Client: How can a nanobody grip a site where greasy loop residues lie beside helices studded with charge? The target is an antitoxin Xre/MbcA/ParS-like toxin-binding domain-containing protein from Gammaproteobacteria, possibly just one domain of it.

Target sequence: MATLKIGSPPAHGYELPSSWAEAFCTTVDHIARFVDLPSQSLKRKDRIMNVKVQTRLIEVHALLRRVRPWFNSDQAAWAWYIGEPLVAFGRLTPAEIIKIHHEKGIEALNDWITERELGGFQ

Starting nanobody: EVQLQASGGGLVQAGGSLRLSCAASRSISSFLAMGWYRQAPGKQRELVASILRSGTAFYPDSVKGRFAISRDNAENTVYLQMNSLKPEDTAVYYCNTVTGSNVEFWGQGTQVTVSS

Here is the predicted structure of the unmutated complex.
């Protein structure tokens, strides 16, 4: 089974939740929770291919790809996504921002990443 | 150190508007973000608006569409325009700033009271 590698195209041409769970040493239920999708939508092959499911997974993968160079591993980037409180957003984690604000949360996170990249010189 | 001075609070009837100001002791153009929080008695302090150096703003759903954050770099001031105020907006409002190292600085609060 091909394991997810952040920044690489998915092995099957679509995002596969079990490949994410393997890469991050976790469960599909955990992946569903932190990408804000119903667990049932990630456990059936016909549901995994749903446009809404794939769009959310692609959006989160793109965020992870952007921050990946900040970390030594894919797992550390995932840990940041699910658990790092972002002070600029009232200490919400990236996953919580997306859960609460959906598309606007993703937009805000991408802008925040850009600001950090520009300010990385201190 | 950064000193932040929040002002503009007061008593207003439901449906009314207020504009809060937060003046900084240093140039605000160098901060990663600035924000407004509120705390009602017995509740946790919560974010109501933040604005990045780029001008991009973020709002929780409870105030989205009613509150607007803006900044004036020439005046070293951040504003919170609050419209369509509700009694549940009653709280002490605080401003803060965040550096590129994710260090926060906080201002003193200003009381906003919305009567029904």
């Amino acid at each position: 089974m091909a394991t997810l590698k952040i920044g690489s195209p998915p092995a099957h041409g679509y995002e596969l939740p079990s490949s994410w769970a393997e890469a991050f040493c976790t469960t599909v239920d955990h992946i569903a929770r932190f990408v804000d999708l119903p667990s049932q939508s990630l456990k059936r092959k016909d549901r995994i291919m749903n446009v809404k499911v794939q769009t959310r997974l692609i959006e989160v993968h793109a965020l992870l790809r952007r921050v990946r160079p900040w970390f030594n591993s894919d797992q550390a980037a995932w840990a940041w996504y699910i658990g790092e409180p972002l002070v600029a957003f009232g200490r919400l984690t990236p996953a919580e921002i997306i859960k609460i604000h959906h598309e606007k949360g993703i937009e805000a996170l991408n802008d925040w990443i850009t600001e950090r990249e520009l300010g990385g010189f201190q | 150190e950064v000193q932040l001075q929040a002002s503009g609070g007061g008593l207003v009837q439901a449906g009314g508007s207020l504009r809060l100001s937060c003046a900084a002791s240093r140039s605000i153009s160098s901060f990663l973000a600035m924000g407004w929080y509120r705390q009602a008695p017995g509740k946790q302090r919560e974010l109501v608006a933040s604005i990045l150096r780029s001008g991009t703003a973020f709002y929780p759903d409870s105030v989205k569409g009613r509150f607007a954050i803006s900044r004036d770099n020439a005046e070293n001031t951040v504003y919170l325009q609050m419209n369509s105020l509700k009694p549940e907006d009653t709280a002490v409002y605080y401003c803060n700033t965040v550096t590129g190292s994710n260090v926060e600085f906080w201002g003193q609060g200003t009381q906003v009271t919305v009567s029904s």

Consultant: Burying nonpolar surface pays, but a buried charge needs a partner. All structures and outcomes here are computed, not measured. Numbering runs sequentially along each chain, without an antibody scheme.

Client: What do S30T and T56I do to the binder?

Consultant: The variant ranks lower. Binder S30 has no steady contact, while T56 hydrogen-bonds to target D111, which isoleucine cannot do. No reliable pose emerges, so neither substitution can be singled out.

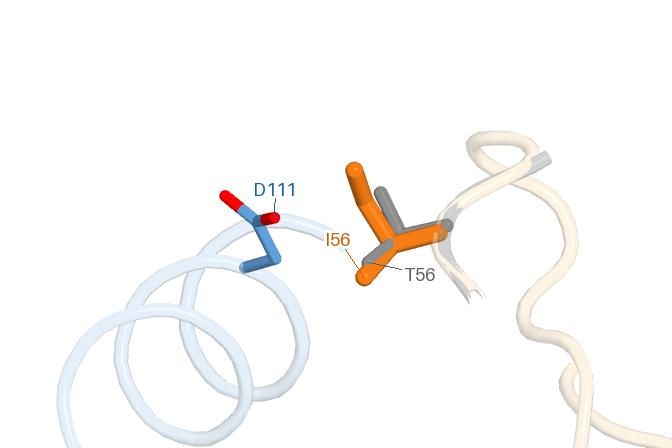
T56I near target D111, overlaid on the earlier pose, with the old side chain gray, the new one orange and target residues blue. Each close-up shows one of several predicted models, with close polar atoms joined by dashes; some don't hold up in repeat predictions, and the text doesn't count them.

Client: And L32V with T56I?

Consultant: The calculation disfavors them. Binder L32, in CDR1, rests against target E115 and R116. Valine may fall short of these, but T56 changes too, and the pose is uncertain.

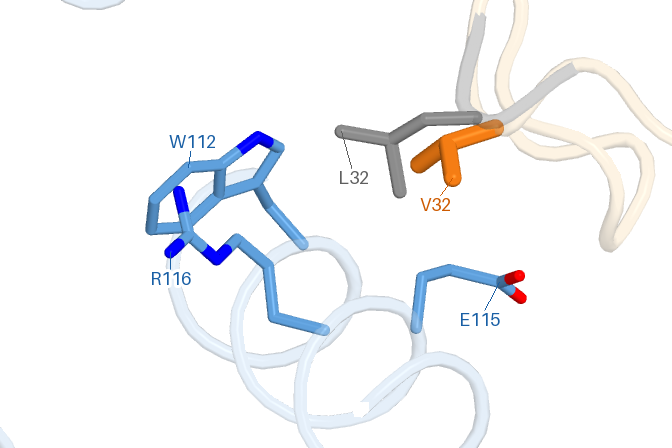
L32V overlaid on the earlier pose, near target W112, E115 and R116.

Client: What about L32R and S54R?

Consultant: They are expected to hurt. Both binder positions meet target E115, S54 through hydrogen bonds. Arginine could pair with that acid, but two may crowd it. Without a dependable pose, that remains a guess.

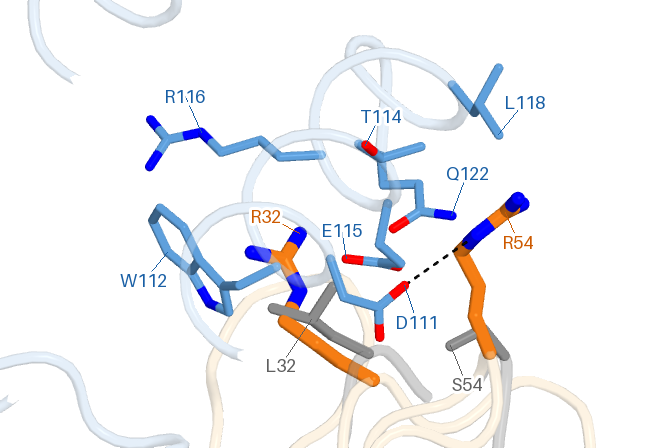
L32R and S54R near target D111, E115 and R116.

Client: How do L52A and F58R fare?

Consultant: They come out behind in the prediction, with no trustworthy pose. In CDR2, binder L52 lies against target D111, W112 and E115, and F58 against F89 and H101. Shrinking one and charging the other plausibly weakens both nonpolar contacts.

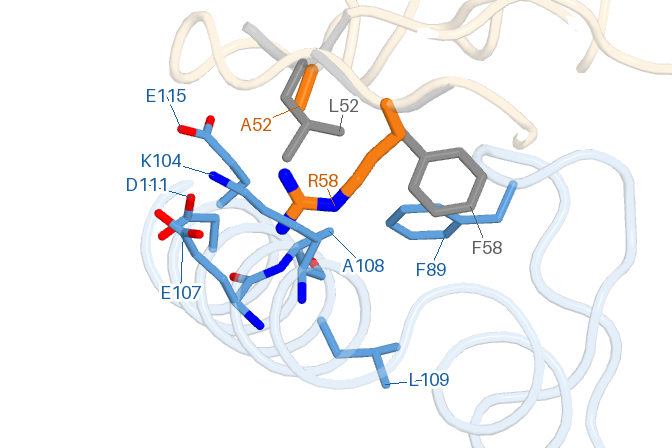
F58R and L52A overlaid on the earlier pose, near target F89, K104 and D111.

Client: And L52F alone?

Consultant: It is computed to be unfavorable. The placement becomes uncertain, perhaps because a rigid ring fits poorly where leucine sits beside target W112.

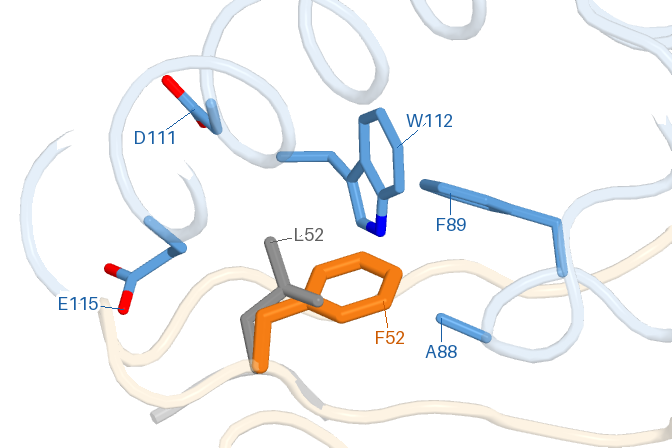
L52F overlaid on the earlier pose, near target D111, W112 and E115.

Client: What happens with A33V and F58L?

Consultant: This variant ranks far higher and becomes the current lead. Binder V33 keeps alanine's contact with target A88, while L58 retains F89 and H101 and adds K104 and A108. The pose shifts: binder L52 reaches target F89 and A108, and S54 hydrogen-bonds to D111, although contacts with R116 and some framework packing go. Leucine may let CDR2 settle better against the helix, but the credit belongs to the pair.

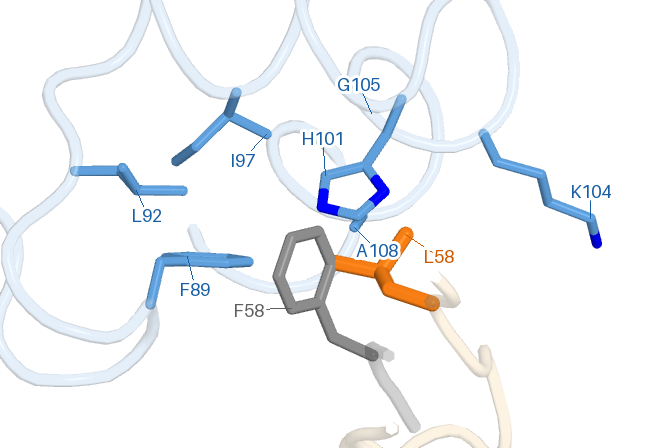
F58L among target F89, H101, K104 and A108.

Client: What do Y59N and V98I do to that lead?

Consultant: They are expected to hurt badly, and no clear pose remains. Binder Y59 hydrogen-bonds through its backbone to target H101, and V98, in CDR3, sits against V87 and A88. Losing the ring might unsettle that backbone, or isoleucine might crowd the target loop.

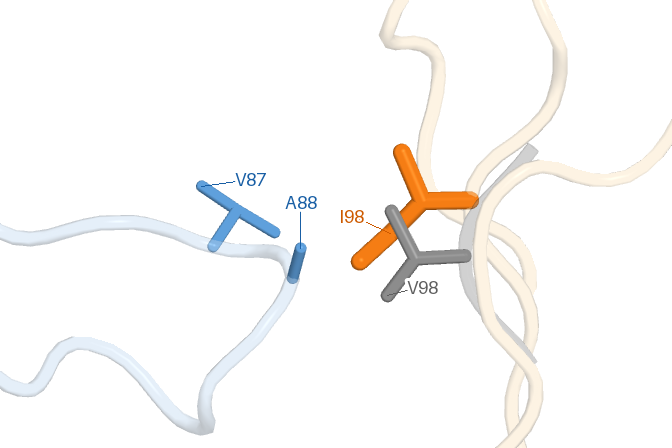
V98I beside target V87 and A88.

Client: What about L58Y?

Consultant: It ranks lower. The binder adopts another pose, with Y58 on target K45, D46 and M49, away from leucine's patch around F89. That suggests tyrosine fits the patch poorly.

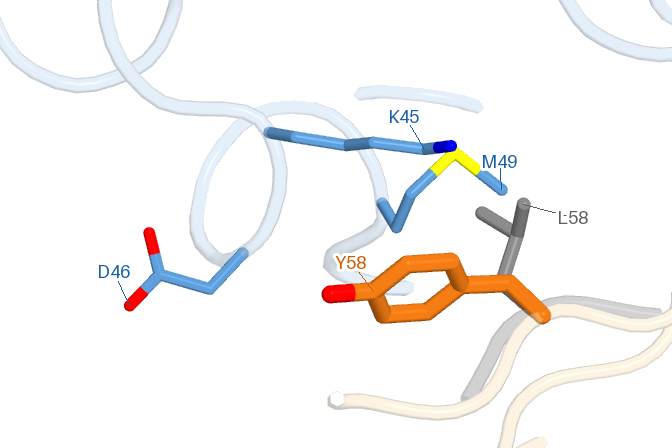
L58Y near target K45, D46 and M49, with the old binder overlaid on the new pose.

Client: And L58Y together with N102L?

Consultant: The calculation strongly disfavors them. Binder Y58 again moves to target K45 and M49. Binder position 102 trades a faint contact with target V87 for faint ones with K52 and H102. The loss exceeds that of L58Y alone, suggesting that N102L adds a cost, though these contacts don't explain it.

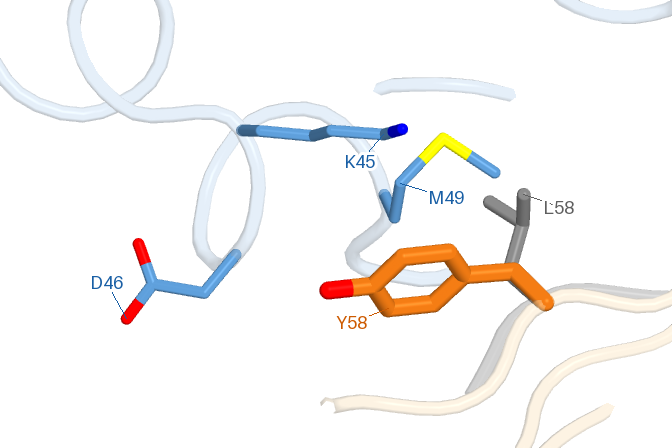
L58Y near target K45, D46 and M49, with the old binder superposed on the new pose.

Client: How about L52I and T56F?

Consultant: They come out far behind, without a credible pose. In the current lead, binder L52 meets target F89, A108 and W112, while T56 touches E107 and A108 and hydrogen-bonds to D111. Earlier branching at 52 or a bulky ring at 56 could spoil that fit.

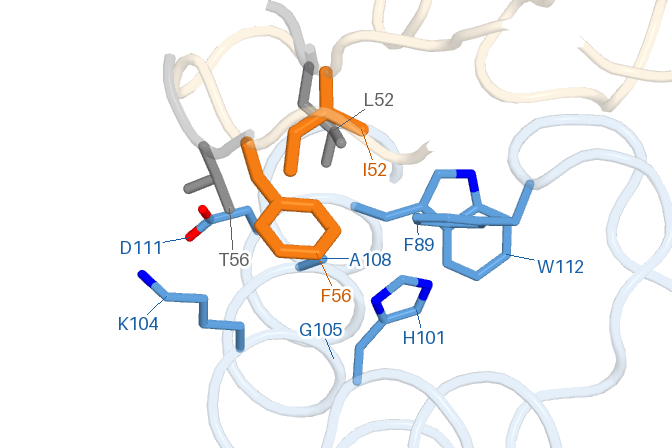
T56F and L52I near target F89, A108, D111 and W112.

Client: What does V98P do?

Consultant: It is computed to be highly unfavorable, leaving the pose unresolved. Proline lacks a backbone NH and restricts the chain, so it may distort CDR3 where valine meets target V87 and A88.

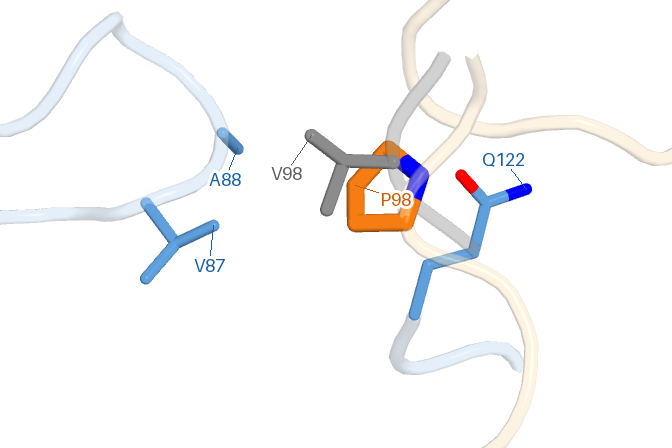
V98P near target V87, A88 and Q122.

Client: And L58F?

Consultant: It ranks far lower. The binder relocates, putting F58 against target G13, Y14 and M49. This variant is the starting design plus A33V, so the earlier gain needs L58. Phenylalanine reaches target F89 when binder position 33 is alanine, so the two positions may be coupled.

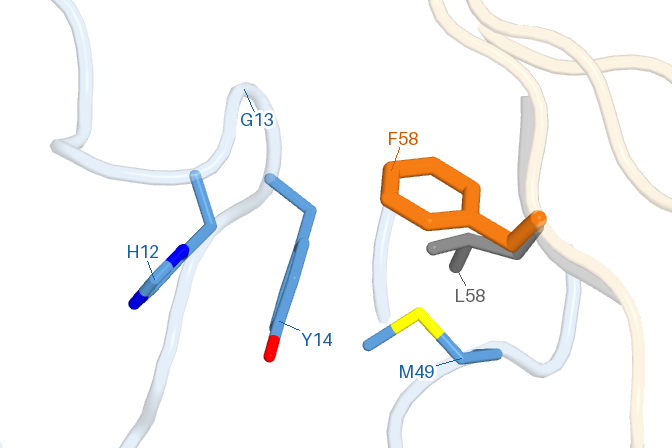
L58F near target G13, Y14 and M49, with the old binder overlaid on the new pose.

Client: What about T56I by itself?

Consultant: The calculation favors it, and it joins the current lead. Binder I56 gives up the hydrogen bond to target D111 but lies against E107, A108 and D111, and framework Y37 regains target G90. Covering alanine and the acids' carbon stems seems to outweigh the lost bond. The earlier T56I variants carry other substitutions and lack V33 and L58, which may explain the difference.

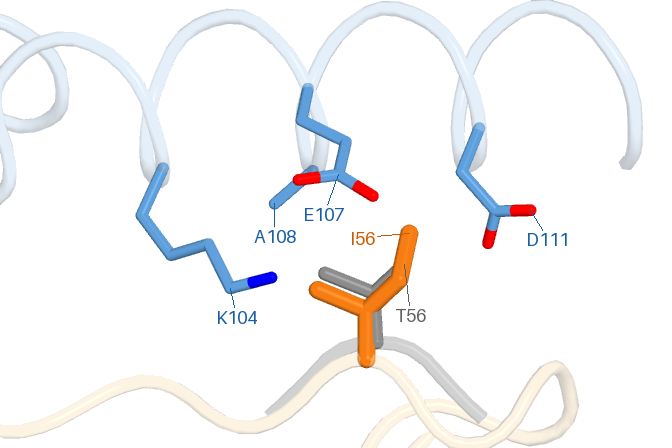
T56I beside target K104, E107, A108 and D111.

Client: How do R53L and G100N fare?

Consultant: They come out far behind in the prediction. Binder R53 forms a salt bridge with target E115, which leucine only grazes. Binder N100 gains packing and a backbone hydrogen bond with target F121, which glycine merely brushes. The lost charge pair is the likelier cause, though neither substitution is isolated.

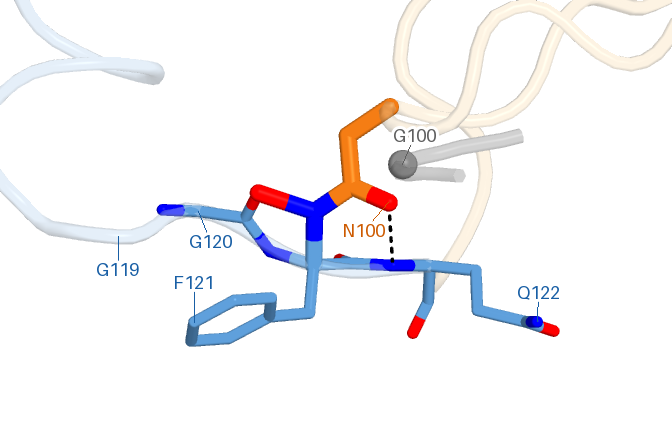
G100N near target G120, F121 and Q122.

Client: And L58Y with N102H?

Consultant: That pair is disfavored by the calculation. Binder Y58 again lands on target K45, D46 and M49. Binder position 102 leaves target Q122 and, as histidine, hydrogen-bonds to D36 and R56. These bonds belong to a different pose and apparently don't make up for the contacts lost.

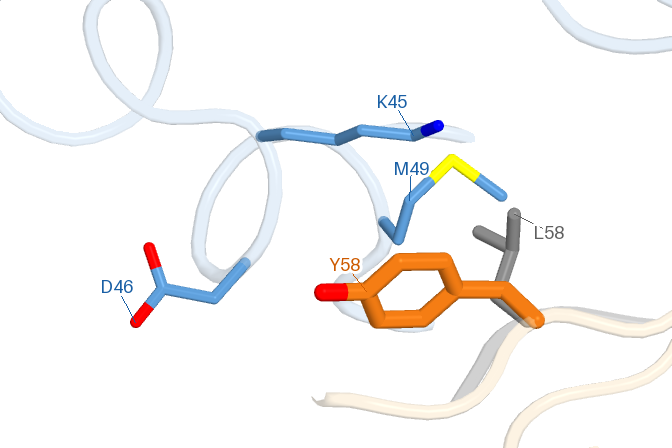
L58Y beside target K45, D46 and M49, with the old binder overlaid on the new pose.

Client: What about A57E and G100L?

Consultant: They rank higher, and both are carried forward. Binder position 57 only skims target K104, before and after. Position 100 swaps light contact with target F121 and Q122 for light contact with E115 and F121. Glutamate might attract the lysine, or leucine cover some nonpolar surface, but such faint contacts don't explain the gain.

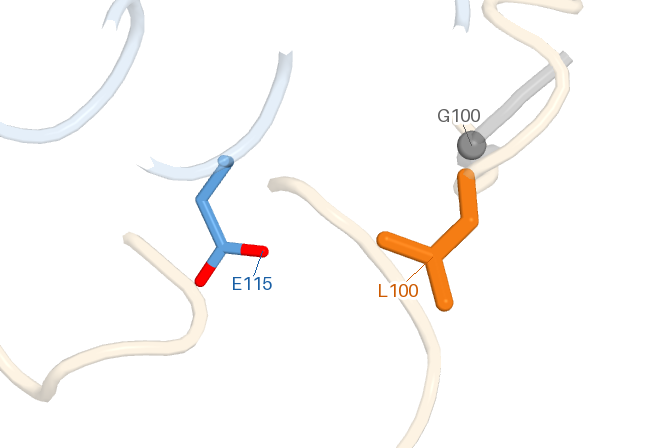
G100L near target E115.

Client: Which design is best overall?

Consultant: The one carrying A33V, T56I, A57E, F58L and G100L. It ranks far above the start, and its interface is predicted with confidence.

Final nanobody: EVQLQASGGGLVQAGGSLRLSCAASRSISSFLVMGWYRQAPGKQRELVASILRSGIELYPDSVKGRFAISRDNAENTVYLQMNSLKPEDTAVYYCNTVTLSNVEFWGQGTQVTVSS

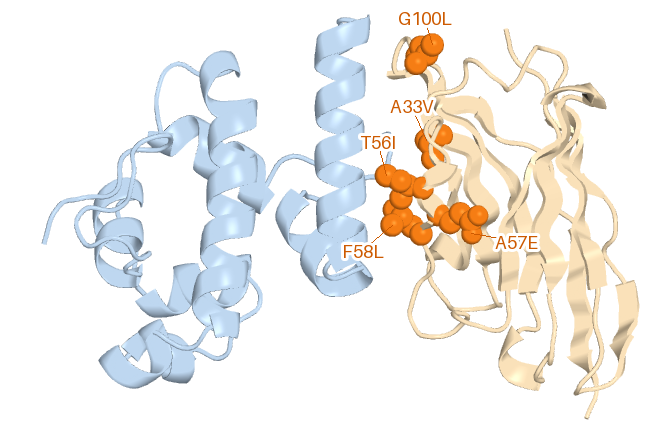
The final complex, with the target pale blue, the binder pale orange and side chains that differ from the start as orange spheres.

Client: What does this target want from a binder?

Consultant: The predictions favor medium-sized aliphatic side chains in CDR2: binder L58 against target F89, H101, K104 and A108, with L52 and I56 over A108 and D111. Binder V33 and V98 cover target A88, with V98 also on V87, and L32 meets E115 and F121.

Polar contacts accompany this core. Binder R53 and E104 form salt bridges with target E115 and R91, respectively. Binder S54 hydrogen-bonds to target D111, the Y59 backbone to H101, and Y37 to the G90 backbone, though none of these is tested alone.

The predictions argue against phenylalanine at binder position 52, aromatic rings at 58 alongside V33, and proline at 98. Less certainly, they discourage removing R53. Overall, they favor a close nonpolar fit over added bulk, with charges placed where the target offers a partner.